The starting design was an antibody Fv, modelled against a Rieske (2Fe-2S) protein from Actinomycetota. It sat across an acidic stretch of the target, with its heavy chain (HC) and light chain (LC) both making contact.

The target: MSTDNMVDVARAGDLAPNSALKVEVEGHDIALVRCDDGVFAIGNRCSHADVDLSEGEVDGCALECWLHGSQFDLRTGQPLSLPALEPVPTYRVEIVGGGDDARILIDPTPQPTAAHE

The starting design: VH: QVQLQQSGPGLVKPSQTLSLTCGISGDSIISERDKLNWLRQSPSRGLEWLGRTIPHLDPNNDYAVSMKSRITINPDTSRNQFSLQLNSVTPEDTAVYYCARRVLIRKTPGNRYTTVWGRGTLVTVSS VL: QSVLTQPPSASGTPGQRVTISCSGSSSNIALRNVNWYQQVPGKPPKLLIYYNNNRESGVSDRFSGSKSGTSASLAISGLQSEDEADYYCEARDPSGGGRVFGGGTKLTVL

Backbone model:
């Protein structure tokens, strides 16, 4: 993965385990999320309700909207539970460097959406 | 300091409806940031999650699959309470019933739910 | 027949390290956070470990949690008599409608 279109958005140490941060990259409002499987970036707008996903609970590698309890897969953006029916966009993430001082980079081009099941 | 006060009858006859109420005291008011849960515990089945509601103008309820046909959890924000109704009970529903309030707390380094449990209410289903 | 499987009992002597397992599946533990509860007789369950390996406020550092694949583990080091209790694991599982608990493990301190 090339870093040519990547934007530096955060220091790795500022993103705690099992937590989410809101970042804005080139007009995209993004939830940057750490789970046990790594660091992921998804659109920060819940597809069911107009609230920030970064304000919700990280559960494994899913993020739960706090308002109605819709859960989204961090890898695919697909809803895992009702009432949400539509996915949120996902963004490519790279981590450069090591430890807490590593930099988190995001490609603001949304990744292709997987086929809805 | 938030405390949960459970109330309801300890004896219910088979085929009737089990009804319990959980009140929230202290400085805390039920809000849409709450998950209001009921659980139960028996020697034969252990600890079971029954369901929860998120109190909202259009409440979102999740119930255990085994309970969906018989269970209702209702918030009553005006009384700062929430209730459990379990229809058509049998002796298999005999258990200690717990209410639990999960509150979303936004703290650095992130969001988590904290949980407060009620003290439990033994409900016996017997004729 | 709990969705999450725990040994029904465990034992140890004071000072020993004991582990309690929790076996789940690809639909729960593999994808979701695991919590652990301690229950002393006559009281409601008390949260010990949340989100796999974080200790709740006031919980001794003798308690630790871990998760790998479809399994989770609670470890208690420096076993003490007051650790004698029932221990439950818990996670989300969509097949059960929300949250599921293990069958519980009765820990005896000999």
């Amino acid at each position: 993965m090339s870093t040519d279109n990547m934007v530096d958005v955060a220091r790795a140490g500022d993103l705690a385990p099992n937590s989410a941060l809101k970042v804005e990259v080139e007009g995209h409002d993004i939830a940057l999320v750490r789970c046990d499987d790594g660091v992921f970036a998804i659109g920060n707008r819940c597809s069911h309700a107009d609230v920030d996903l970064s304000e919700g609970e990280v559960d494994g590698c899913a993020l739960e909207c706090w308002l109605h309890g819709s859960q989204f897969d961090l890898r695919t953006g697909q809803p895992l539970s009702l009432p949400a029916l539509e996915p949120v966009p996902t963004y490519r993430v790279e981590i450069v460097g090591g430890g807490d001082d590593a930099r988190i980079l995001i490609d603001p081009t949304p990744q292709p959406t997987a086929a809805h099941e | 300091q938030v405390q949960l006060q459970q109330s309801g009858p300890g004896l219910v006859k088979p085929s009737q409806t089990l009804s319990l109420t959980c009140g929230i005291s202290g400085d805390s008011i039920i809000s849409e940031r709450d998950k209001l849960n009921w659980l139960r515990q028996s020697p034969s089945r252990g600890l079971e999650w029954l369901g929860r509601t998120i109190p909202h103008l259009d409440p979102n309820n999740d119930y255990a699959v085994s309970m969906k046909s018989r269970i209702t959890i209702n918030p009553d924000t005006s009384r700062n309470q929430f209730s459990l109704q379990l229809n058509s009970v049998t002796p298999e529903d005999t258990a200690v019933y717990y209410c639990a309030r999960r509150v979303l707390i936004r703290k650095t380094p992130g969001n988590r739910y904290t949980t407060v449990w009620g003290r439990g209410t033994l409900v016996t289903v017997s004729s | 027949q709990s969705v999450l499987t725990q040994p029904p009992s465990a034992s140890g002597t004071p000072g020993q390290r004991v582990t309690i397992s929790c076996s789940g599946s690809s639909s729960n533990i593999a994808l979701r956070n695991v919590n652990w509860y301690q229950q002393v007789p006559g009281k409601p369950p008390k949260l010990l470990i949340y989100y796999n390996n974080n200790r709740e406020s006031g919980v001794s550092d003798r308690f630790s949690g871990s998760k790998s694949g479809t399994s989770a583990s609670l470890a208690i080091s420096g076993l003490q008599s007051e650790d004698e209790a029932d221990y439950y694991c818990e996670a989300r599982d969509p097949s059960g409608g929300g949250r599921v608990f293990g069958g519980g493990t009765k820990l005896t301190v000999l």

Numbering runs sequentially along each chain. Binder residues always carry HC or LC, and unprefixed residues are the target's. All the structures and binding outcomes here came from computation, and none was measured.

Basic side chains met the target's acids: HC R106 paired with E55, HC R102 with E57, HC K35 with E64, LC R32 with D59, and LC R92 with both D59 and E64. Next door, CDR-H1 and CDR-H2 rested against the loop bearing W66, L67 and H68, while the tip of CDR-H3 reached out to A16. Each mutant was built on the best design so far, which we'll call the current lead, and compared with it.

The first mutant combined HC D58→S, HC G110→N and LC Y51→M, and its predicted affinity was lower. In CDR-L2, the tyrosine had lain against E57 and hydrogen-bonded to it, whereas methionine, with no hydroxyl, settled against N18. HC N110 gained a hydrogen bond to S19, and HC S58 gave up a faint contact with H68. Losing the tyrosine may have been the cost, but the mutations weren't separated, and none was kept.

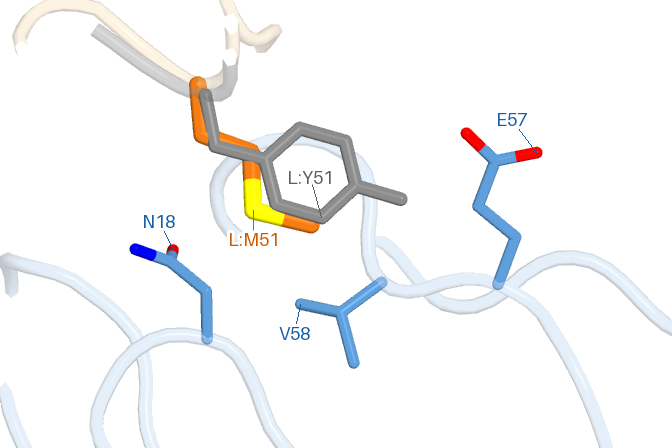
LC Y51→M is shown near N18, E57 and V58, with the old side chain in gray, the new one in orange and the target's residues in blue. These views use one predicted model apiece and draw its polar contacts as dashes; a bond that most other predictions lack is treated as absent in the text.

Next came HC N111→K, which was predicted to be harmless but no improvement. This CDR-H3 asparagine had hydrogen-bonded to the backbone of S54, E55 and G56. Lysine kept the bond to S54 and still leaned on E55, which suggests the fuller network wasn't essential. The starting design remained the current lead.

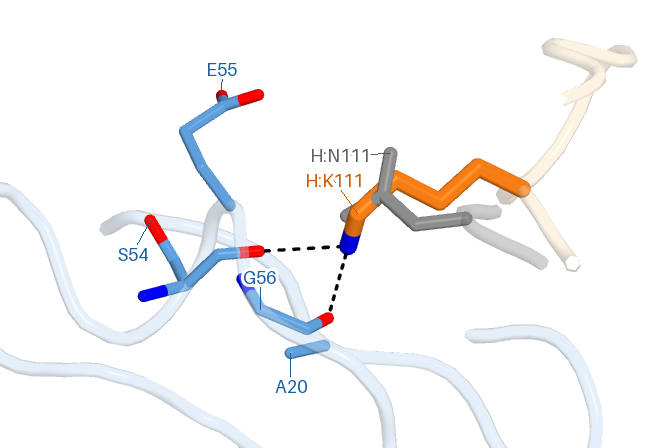
HC N111→K is shown with A20, S54, E55 and G56 of the target.

Together, HC R106→V, HC N111→D and LC N33→T were predicted to destabilize the complex. In CDR-H3, valine still touched E55 but couldn't form arginine's salt bridge, and the new aspartate left the S54 to G56 backbone for S19. In CDR-L1, threonine hydrogen-bonded to D59 but lost asparagine's bonds to the backbone of V58 and G60. Making CDR-H3 more negative beside an acidic surface plausibly contributed, and the set was dropped.

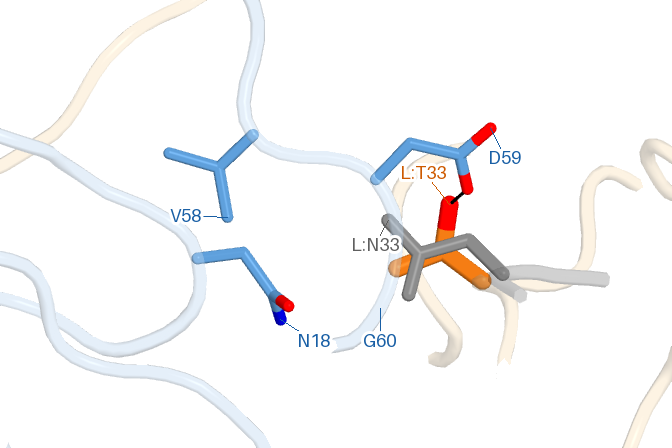
LC N33→T appears beside the target's N18, V58, D59 and G60.

With HC E32→H, in CDR-H1, the design was expected to be a weaker binder. Glutamate had rested against both W66 and L67, and histidine reached only W66. That is an incomplete explanation, because the L67 contact had also vanished with HC N111→K at no apparent cost. The glutamate stayed.

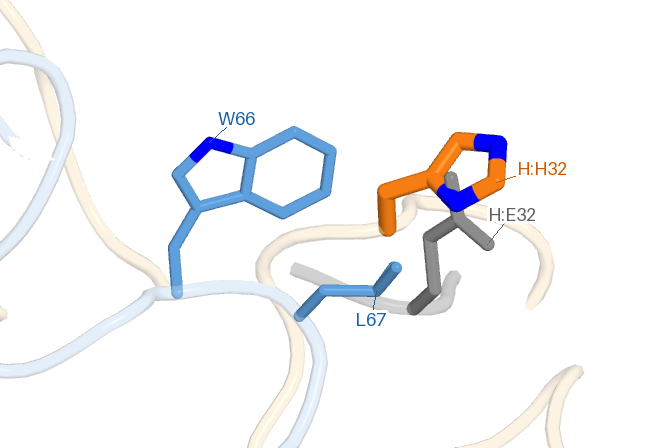
HC E32→H is drawn with the target's W66 and L67.

The pair HC R33→F and HC P109→S left predicted affinity about where it was. Phenylalanine in CDR-H1 lay against W66 as arginine had, so either flat group seemed acceptable beside that indole. Serine, at the CDR-H3 tip, only grazed A16, P17 and S19, where proline had sat firmly on A16. Elsewhere, the salt bridge from HC R102 to E57 disappeared. Neither mutation went forward.

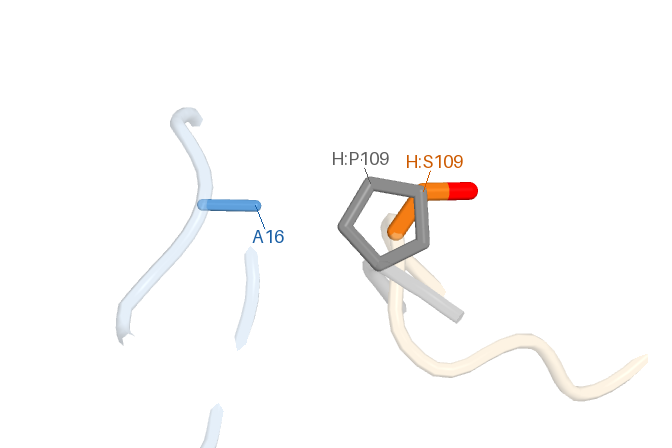
HC P109→S is shown next to A16 of the target.

In CDR-H2, HC H56→Y was predicted to be tolerated, without any gain. Histidine had pressed against H68, while the larger tyrosine merely brushed L67. That particular contact with H68 apparently mattered little, and the current lead was unchanged.

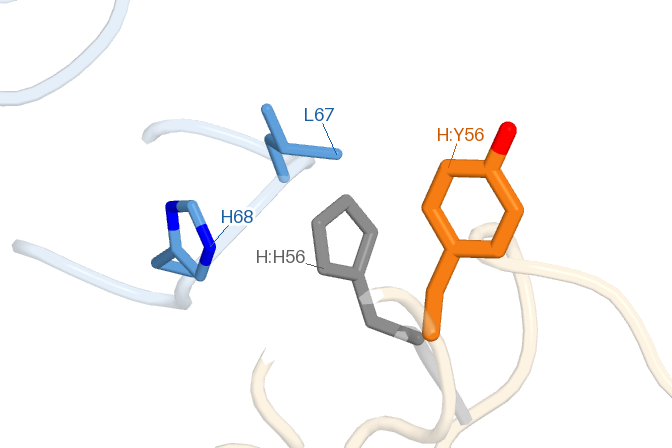
HC H56→Y appears with the target's L67 and H68.

Then came LC R32→K, in CDR-L1, which was predicted to be helpful. Lysine preserved the packing against D59 and the hydrogen bond to Q71. It lost the salt bridge to D59, however, and neighbouring LC L31 lost its backbone hydrogen bond with C61. The contacts therefore don't account for the gain, but this mutant became the current lead.

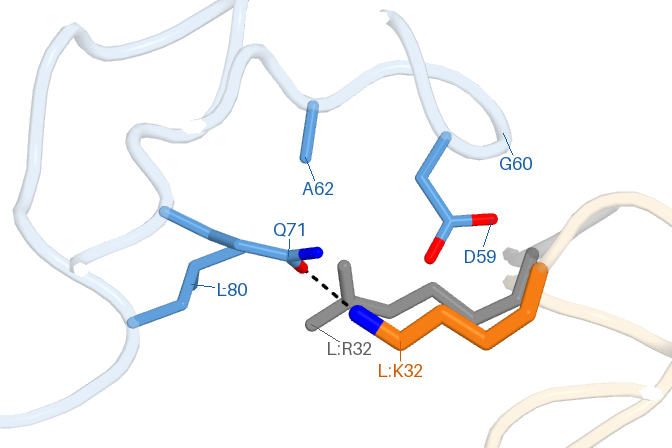
LC R32→K is shown among D59, G60, A62, Q71 and L80 of the target.

On that background, HC P109→N was predicted to be neutral. Asparagine kept proline's contact with A16, extended to D14, and made a backbone hydrogen bond with A16. Those additions at the CDR-H3 tip brought no evident benefit, so proline was retained.

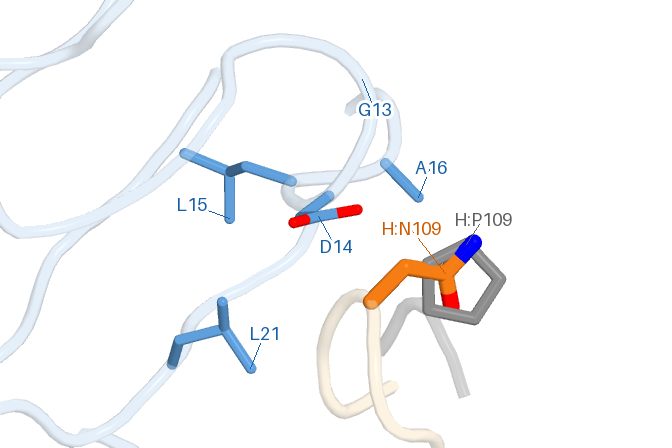
HC P109→N is drawn with the target's G13, D14, L15, A16 and L21.

The next mutant carried HC I54→F, HC Y113→W and the reversion LC K32→R, and it was predicted to stabilize the complex. In the current lead, the CDR-H2 isoleucine had only skimmed W66 and L67. Phenylalanine lay across L67, H68 and G69, as you might expect of a broader side chain. Tryptophan in CDR-H3 took over tyrosine's packing against E57, and the restored arginine regained the D59 salt bridge and touched A62.

Around them, HC R52 paired with E64 and HC N60 reached P83, although LC Y51 let go of E57. Better coverage of the H68 loop is an attractive explanation, but no single mutation can take the credit. All three passed into the new current lead.

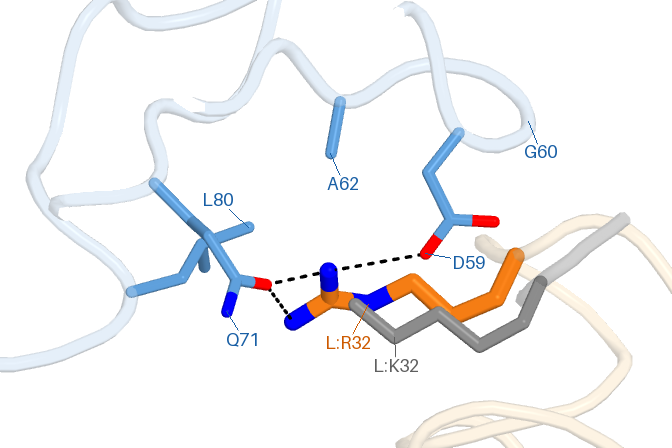
LC K32→R is shown among D59, G60, A62, Q71 and L80 of the target.

HC R102→N and LC R92→D were then made together, and the combination was predicted to be advantageous. In CDR-H3, arginine's salt bridge to E57 gave way to an asparagine with no lasting target contact. In CDR-L3, an arginine that had touched D59 and paired with E64 became an aspartate close to the like charge of D59. LC L31 also lost its contacts with C61 and L80.

Those local changes don't explain the result. Elsewhere, though, LC Y51 recovered its packing and hydrogen bond with E57, and LC N33 gained a hydrogen bond to N18. The acids also still had partners, with HC K35 bridging to E57 and E64, and LC R99 to D59. Perhaps the interface had held more arginines than it could use. This mutant became the current lead.

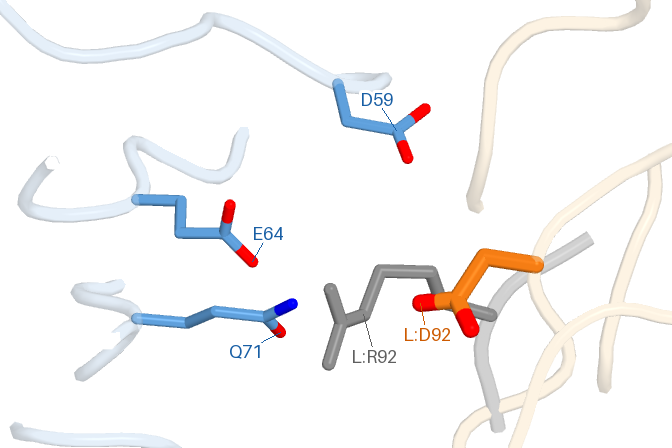
LC R92→D appears with the target's D59, E64 and Q71.

Predicted affinity after LC N52→S was lower. This CDR-L2 asparagine had hydrogen-bonded to D36, and serine made no stable contact, probably because it was too short. The hydrogen bonds from LC N33 to N18 and from LC Y51 to E57 went too. Renewed contacts with C61 and a salt bridge from LC R32 to D59 apparently didn't compensate, and asparagine was kept.

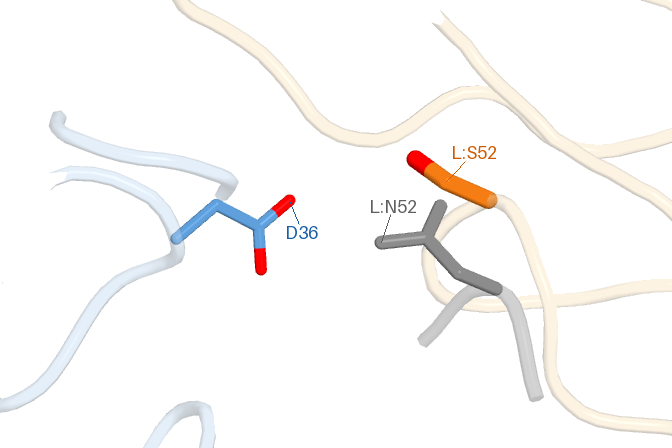
LC N52→S is shown beside D36 of the target.

A mutant with HC D58→E and LC N33→Q was expected to be a weaker binder. In CDR-H2, a glancing contact with H68 became a hydrogen bond from the glutamate's backbone. In CDR-L1, glutamine held on to N18 and D59 but lost the bond to the G60 backbone. The salt bridge from HC R106 to E55 and the packing of LC Y51 against E57 also disappeared. The longer amide may have fitted less well, though it wasn't tested alone. Both mutations were set aside.

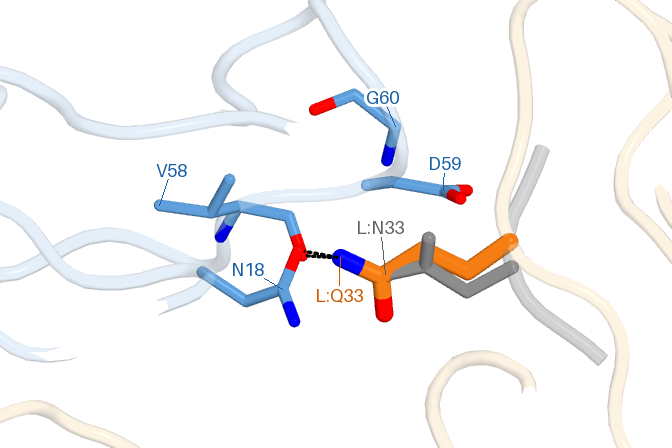
LC N33→Q is drawn with the target's N18, V58, D59 and G60.

Back at the CDR-H3 tip, HC P109→I was predicted to make no real difference. Isoleucine sat on A16 as proline had, and the backbone of HC D58 picked up a hydrogen bond to H68. As with serine and asparagine, the position seemed indifferent, and the current lead stood.

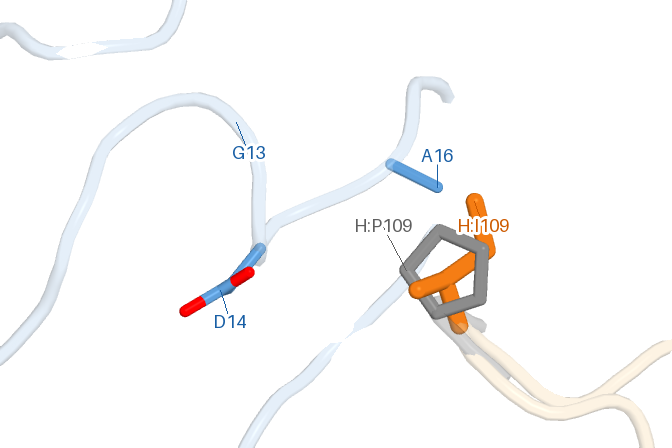
HC P109→I appears near G13, D14 and A16 of the target.

Combining HC R33→H, HC F54→I and HC G110→T was predicted to be severely damaging. Histidine stayed against W66 but lacked the salt bridge that arginine made with E55 in the current lead. Isoleucine touched only H68, where phenylalanine had also covered L67 and G69. Threonine in CDR-H3 added packing against S19, while contacts with P83, A16 and E57 were lost elsewhere. The size of the drop may reflect several parts of the interface loosening at once, and the mutant was discarded.

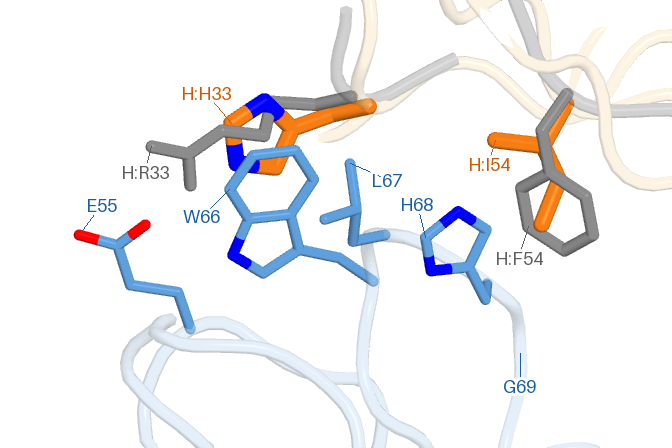
HC F54→I and HC R33→H are shown with the target's E55, W66, L67, H68 and G69.

The best design overall was therefore the one carrying HC I54→F, HC R102→N, HC Y113→W and LC R92→D, with LC R32 back as it began. It was expected to be a far stronger binder than the start, and its interface was modelled with confidence.

Its sequence: VH: QVQLQQSGPGLVKPSQTLSLTCGISGDSIISERDKLNWLRQSPSRGLEWLGRTFPHLDPNNDYAVSMKSRITINPDTSRNQFSLQLNSVTPEDTAVYYCARNVLIRKTPGNRWTTVWGRGTLVTVSS VL: QSVLTQPPSASGTPGQRVTISCSGSSSNIALRNVNWYQQVPGKPPKLLIYYNNNRESGVSDRFSGSKSGTSASLAISGLQSEDEADYYCEADDPSGGGRVFGGGTKLTVL

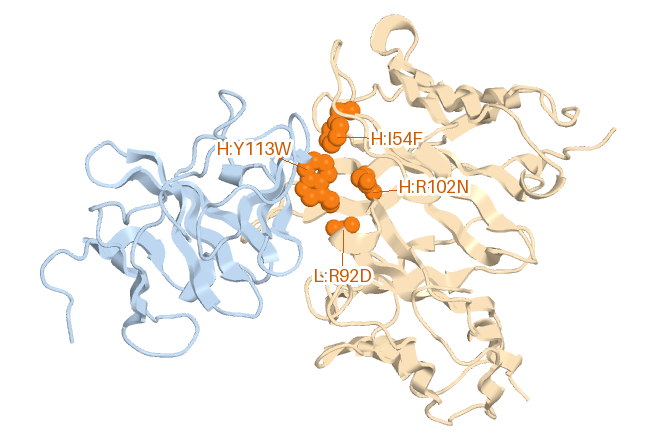
The whole final complex is shown with the target in pale blue, the binder in pale orange and the side chains that differ from the start as orange spheres.

So what does this target want from a binder? The predictions favored broad aromatic side chains, with HC F54 over L67 to G69 and HC W113 against E57, although these arrived together. They favored well-placed basic partners for the acids: HC R33 and HC R106 for E55, HC K35 for E57 and E64, HC R52 for E64, and LC R99 for D59. More positive charge wasn't always better, since HC N102 and LC D92 were jointly preferred to arginines.

The predictions also favored keeping HC E32 beside W66, along with the light chain's hydrogen-bonding residues: LC N33 at N18 and the G60 backbone, LC Y51 at E57, and LC N52 at D36. HC positions 56, 109 and 111 accepted single substitutions without benefit. The clearest things to avoid were histidine at HC 32 and serine at LC 52. On the less direct evidence of combined mutations, the predictions also argued against shrinking HC F54, replacing LC N33 or LC Y51, and stripping E55 of its salt bridges.